Sequence changes in a minibinder against a putative phosphatase from Enterobacterales

Target sequence: MSTPRQILAAIFDMDGLLIDSEPLWDRAELDVMASLGVDISRRNELPDTLGLRIDMVVDLWYARQPWNGPSRQEVVEQVIARAISLIEETRPLLPGVREAVALCKEQGLLVGLASASPLHMLEKVLTMFDLRDSFDALASAEKLPYSKPHPQVYLDCAAKLGVDPLTCVHWKIR

Starting binder, the first template: REFEVTYPGFDEEDLKEINKMVNEYAKEDGGGAVILFIAVADFLKLIKSDENKEEAFKKLEKLLKKYLKKLKKLKKKKKK

All structures and binding effects described here come from computation, not from experiment.

1. Problem: What does V5Y+F57Y do in the binder's strand and third helix? Solution: Predicted binding is far weaker. V5 rests against target W171 and F57 against target M1, but the mutant cannot be placed reliably. Tyrosine may be too bulky beside W171, although either change could be responsible.

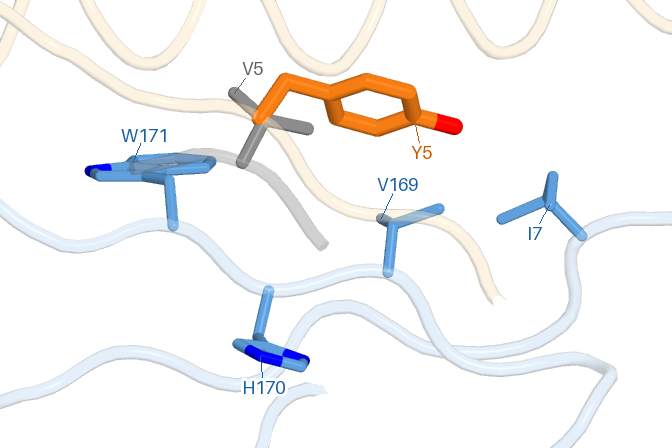
V5Y is shown with target I7, V169, H170 and W171, with the old side chain gray, the new one orange and target residues blue. The close-ups each come from a single predicted structure, whose polar contacts are dashed; the text counts only contacts that most of the models share.

2. Problem: How do the loop changes D11H+G32V fare? Solution: The mutant scores below the template. Binder position 11 loses a faint contact with target S2, while valine, like glycine, only grazes target P95. These small differences do not explain the drop.

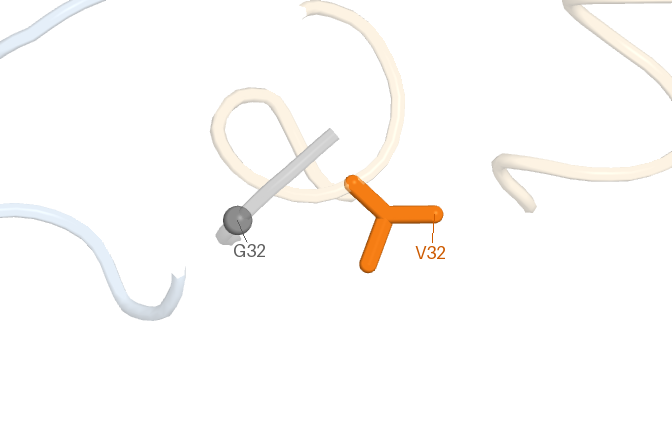
G32V is shown with the old binder laid onto the new pose and no target residue close enough to draw.

3. Problem: What about G32A+S49E, also in loops? Solution: Predicted binding is reduced. A32 loses the light touch on target P95, E49 brushes target S2 and T3 instead of M1 and T3, and binder F37 gains target F12. Both mutants replacing G32 fall behind, so this loop may prefer glycine's flexibility, but neither isolates the change.

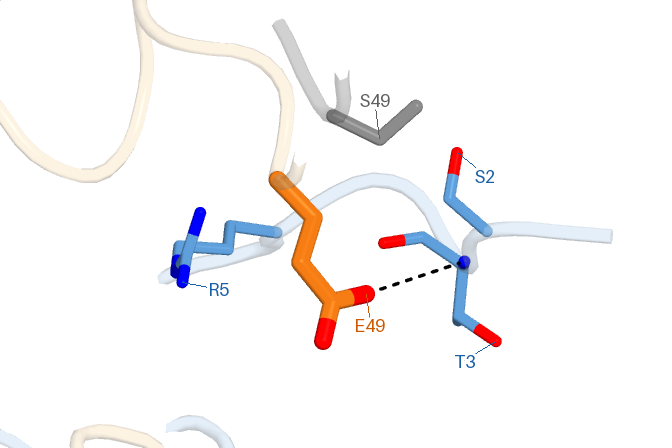
S49E is shown near target S2, T3 and R5, with the old binder laid onto the new pose.

4. Problem: What follows from K45Q+K48D, in the second helix and the loop after it? Solution: Predicted binding is stronger, and this mutant becomes the template. K45 only skims target Q107 and L109, whereas Q45 lies against target I7 and hydrogen-bonds to Q107. A neutral amide plausibly suits this partly nonpolar spot. Binder position 48 has no lasting contact either way, though its charge reversal may contribute.

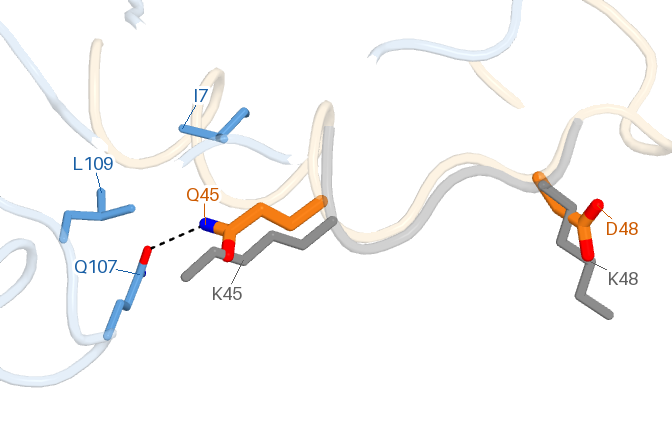
K45Q+K48D is shown with target I7, Q107 and L109.

5. Problem: How does E4M+F37Y, in the strand and second helix, compare with the new template? Solution: It is expected to reduce affinity. M4 keeps the backbone hydrogen bond to target K172 and reaches target R174, but cannot form glutamate's salt bridge to K172. Y37 retains target W171 while losing L17, perhaps because its hydroxyl fits poorly among nonpolar groups. The bond from binder Q45 to target Q107 also disappears.

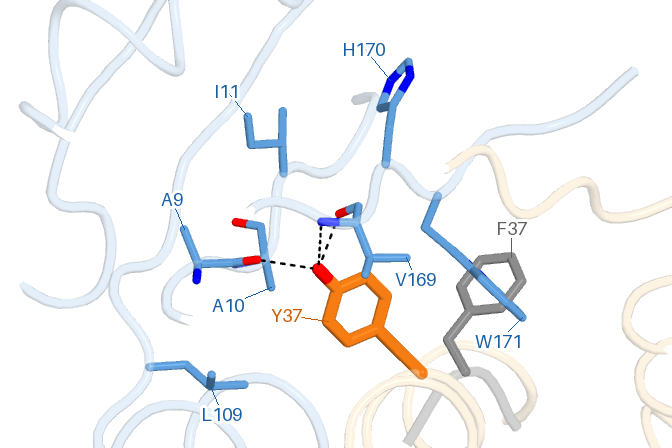
F37Y is shown with target residues including A10, V169, H170 and W171.

6. Problem: What is the effect of Y7F+L44V, just past the strand and in the second helix? Solution: Predicted binding is much weaker. Y7 touches target P4, I7, T167, C168 and V169 and hydrogen-bonds to the backbone of target R5. F7 keeps only V169, suggesting that the hydroxyl helps seat the ring. The shorter V44 still meets target I7, as binder P8 now does, but Q45 loses its bond to target Q107.

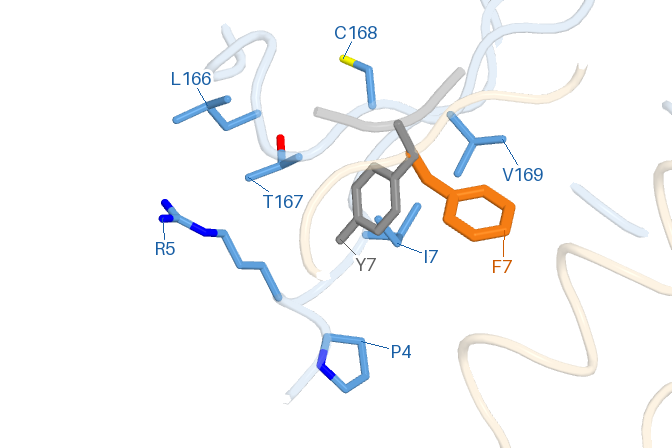
Y7F is shown with target P4, R5, I7 and L166 through V169.

7. Problem: And Y7F+A56W, with the second change in the third helix? Solution: This mutant scores below the template. Binder position 56 makes no stable contact before or after, and F7 again holds only target V169. Q45 trades its bond to target Q107 for one to the backbone of target I7, while binder G9 and I47 pick up target R5, apparently without making up the loss.

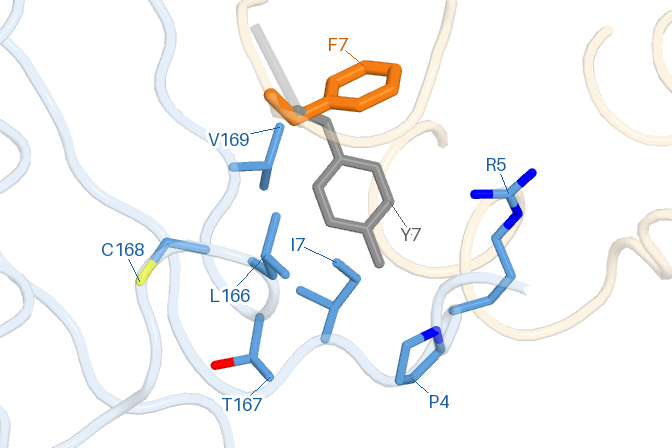
Y7F is shown among target residues including R5, I7, C168 and V169.

8. Problem: What does R1K+F57Q do at the N-terminus and in the third helix? Solution: It is predicted to destabilize the complex. R1 leans on target I173, whereas lysine only brushes I173 and E22 of the target. Neither F57 nor Q57 holds the target here, so any cost of removing that ring may lie within the binder's own fold.

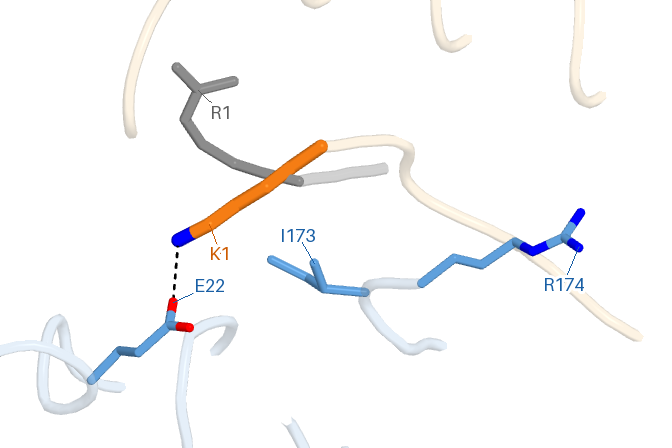
R1K is shown with target E22, I173 and R174.

9. Problem: How does F10Y+D14E, in a loop and the first helix, perform? Solution: Predicted binding is essentially unchanged, and the template stays. The ring at binder position 10 exchanges target P4 for R5, and neither acid at position 14 engages the target steadily. Both changes conserve most of the chemistry, which may be why they are tolerated.

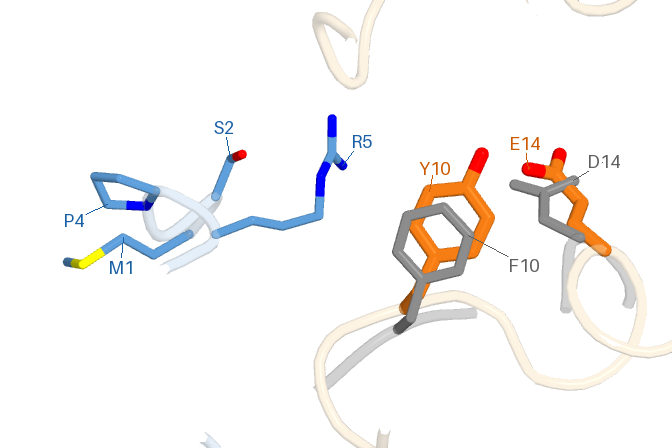
F10Y+D14E is shown with target M1, S2, P4 and R5.

10. Problem: What happens with D11T+V34W, in a loop and the second helix? Solution: Expected affinity falls sharply. Binder position 11 has no regular partner either way. V34 nestles among target F12, L17, V97 and A100. Tryptophan loses F12, and binder D42 and Q45 both lose their bonds to target Q107, so the large ring may push the helix out of place. New hydrogen bonds from binder R1 and T6 to target G16 and H170 do not compensate.

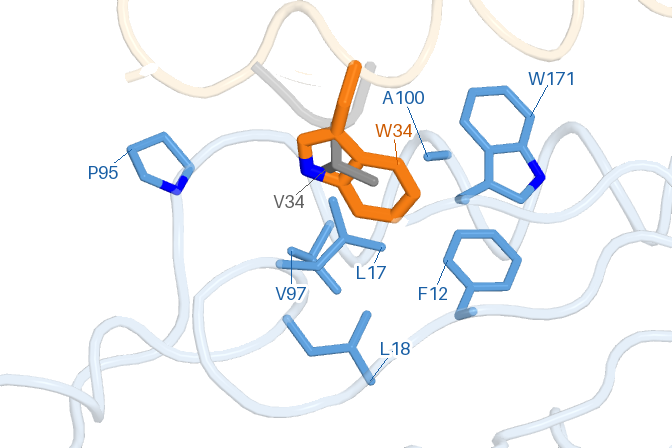
V34W is shown with target residues including F12, L17, V97 and A100.

11. Problem: Where does R1M+I47L, a pair of loop changes, rank? Solution: It scores below the template. Methionine preserves the contact with target I173, and L47 keeps target P4 while adding target M1. The cost may come from removing arginine's charge or from the lost bond between binder Q45 and target Q107.

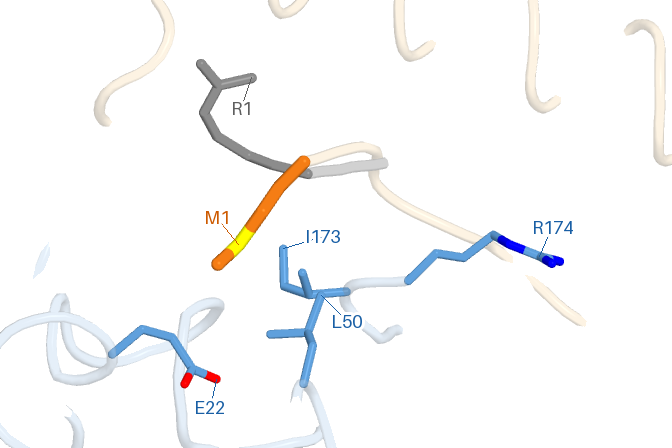
R1M is shown with target E22, L50, I173 and R174.

12. Problem: What comes of E4Y+L44D, in the strand and second helix? Solution: Predicted binding is greatly reduced. Y4 keeps the backbone pairing with target K172 but forfeits the salt bridge, and D44 puts a charge against nonpolar target I7. Either could be costly. The binder shifts and finds some new contacts, but V34 leaves target V97, and D42 and Q45 both release target Q107.

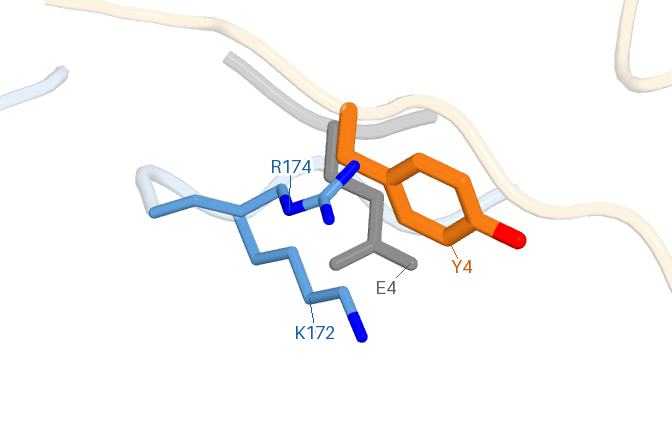
E4Y is shown with target K172 and R174.

13. Problem: How do the loop changes R1M+Y7F behave together? Solution: The mutant scores far below the template. Methionine still meets target I173, but F7 again retains only target V169, without the hydrogen bond to target R5. Q45 also lets go of target Q107. The recurring pattern points toward a role for the tyrosine hydroxyl, although Y7F is not tested alone.

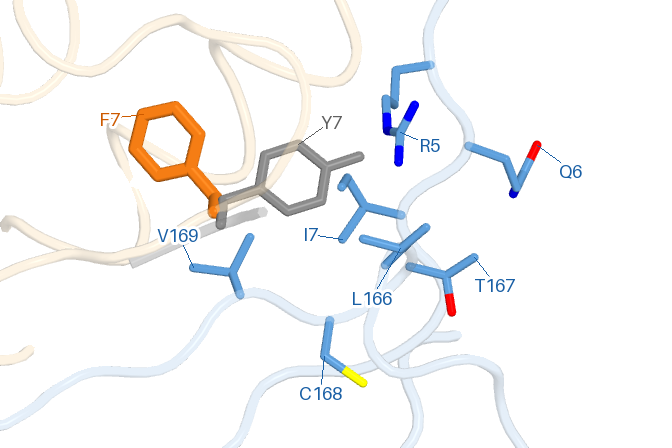
Y7F is shown with target R5, Q6, I7 and L166 through V169.

14. Problem: What does Y7H+V40K do in the loop after the strand and in the second helix? Solution: It is predicted to destabilize the complex severely. No dependable binding arrangement emerges, so the new contacts are unknown. Histidine may be too short to replace Y7 between target R5 and V169, and lysine brings a charge to where V40 meets target W171.

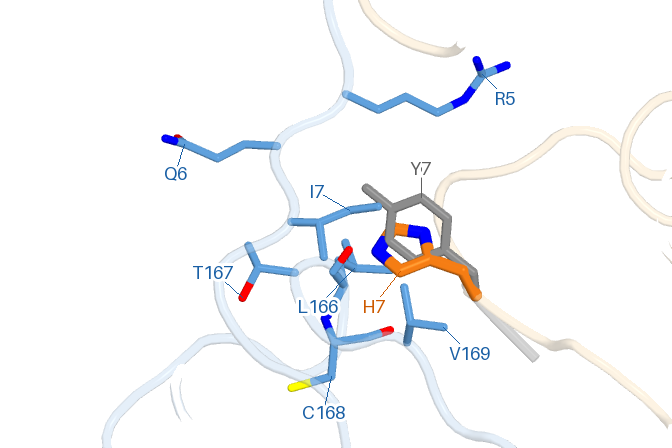
Y7H is shown with target residues including R5, I7 and V169.

15. Problem: How does Y7L+F10W, within that same loop, turn out? Solution: Predicted binding is weaker. Leucine, lacking both ring and hydroxyl, keeps only target V169, so hydrophobicity alone seems insufficient there. Binder position 10 moves from target P4 to M1, and Q45 no longer bonds to target Q107.

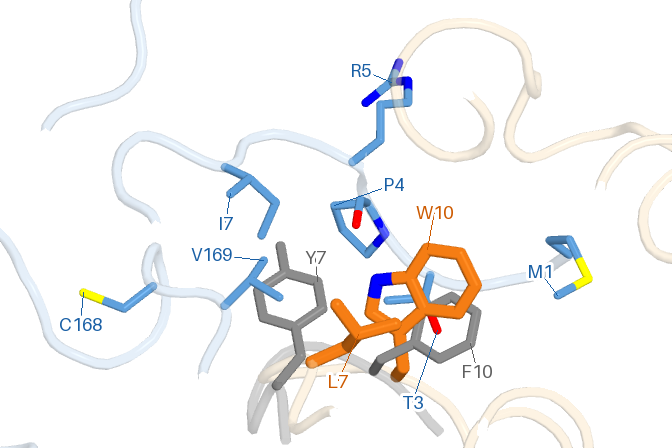
Y7L+F10W is shown with target residues including M1, P4, R5 and V169.

16. Problem: What is the result of the loop changes P8V+I47L? Solution: They are expected to reduce affinity. Valine maintains proline's contact with target L166, but L47 loses target P4. Binder Y7 slips from target T167 and C168, and Q45 loses its bond to target Q107. Proline's rigidity may help shape its loop, though I47L could equally be the cause.

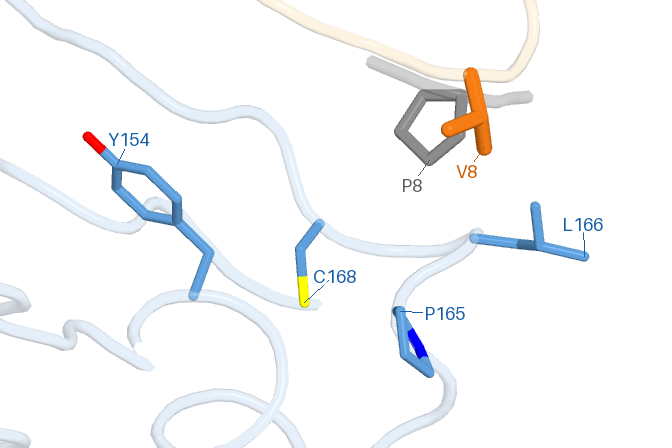
P8V is shown with target Y154, P165, L166 and C168.

17. Problem: What does G9N+A41I do in the loop after the strand and in the second helix? Solution: Predicted binding is improved, and both changes are kept. G9 hardly reaches target R5 and L166, whereas N9 settles against L166. A41 touches target W171, while the larger I41 reaches target L109. Fuller side-chain packing plausibly outweighs Y7 losing target T167 and C168 and V34 losing target L17, but neither change can be credited alone.

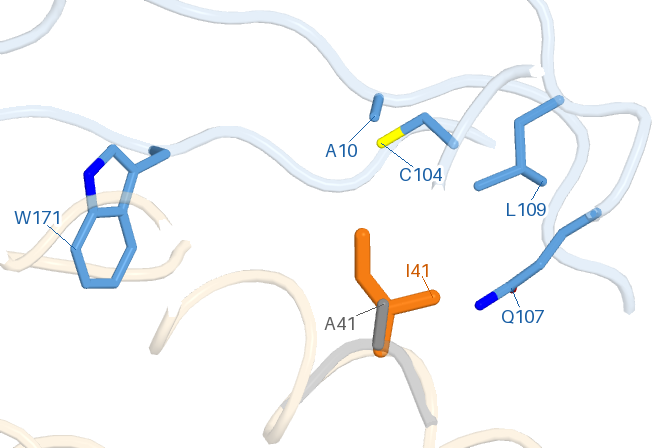
A41I is shown with target A10, C104, Q107, L109 and W171.

The best design carries G9N+A41I+K45Q+K48D, and its predicted binding is far stronger than that of the start, with a confidently modelled interface.

Final sequence: REFEVTYPNFDEEDLKEINKMVNEYAKEDGGGAVILFIAVIDFLQLIDSDENKEEAFKKLEKLLKKYLKKLKKLKKKKKK

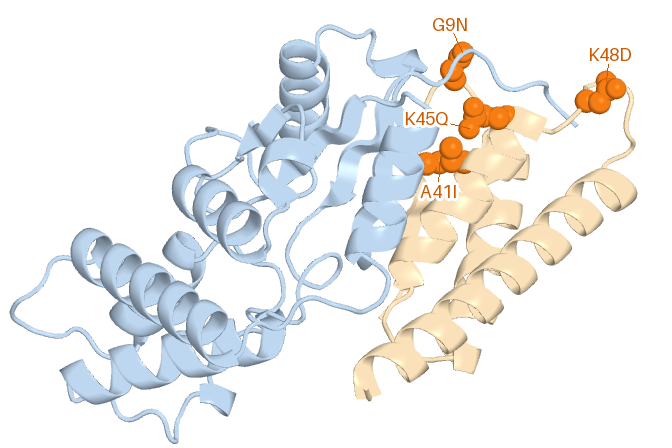
The final complex is shown with the target pale blue, the binder pale orange and the side chains that differ from the start as orange spheres.

The predictions favor a binder whose strand pairs, through the backbone of E2, E4 and T6, with target R174, K172 and H170. Alongside it, binder F3 and V5 cover target W171, E4 forms a salt bridge with target K172, and R1 lies against target I173, also pairing with target E22 in the final model. In the following loop they favor tyrosine at position 7, against target I7 and V169, with P8 and N9 beside target L166.

On the binder's second helix, the favored side chains are a compact V34 near target F12, V97 and A100, an aromatic F37 at target W171, and aliphatic I38, I41 and L44 against target L103, L109 and I7, respectively. Polar D42 and Q45 both hydrogen-bond to target Q107.

Because the changes come in pairs, individual preferences remain inferences. With that limit, the predictions argue against bulky rings at binder positions 5 and 34, charges at 40 and 44, and replacing R1, E4, Y7 or G32.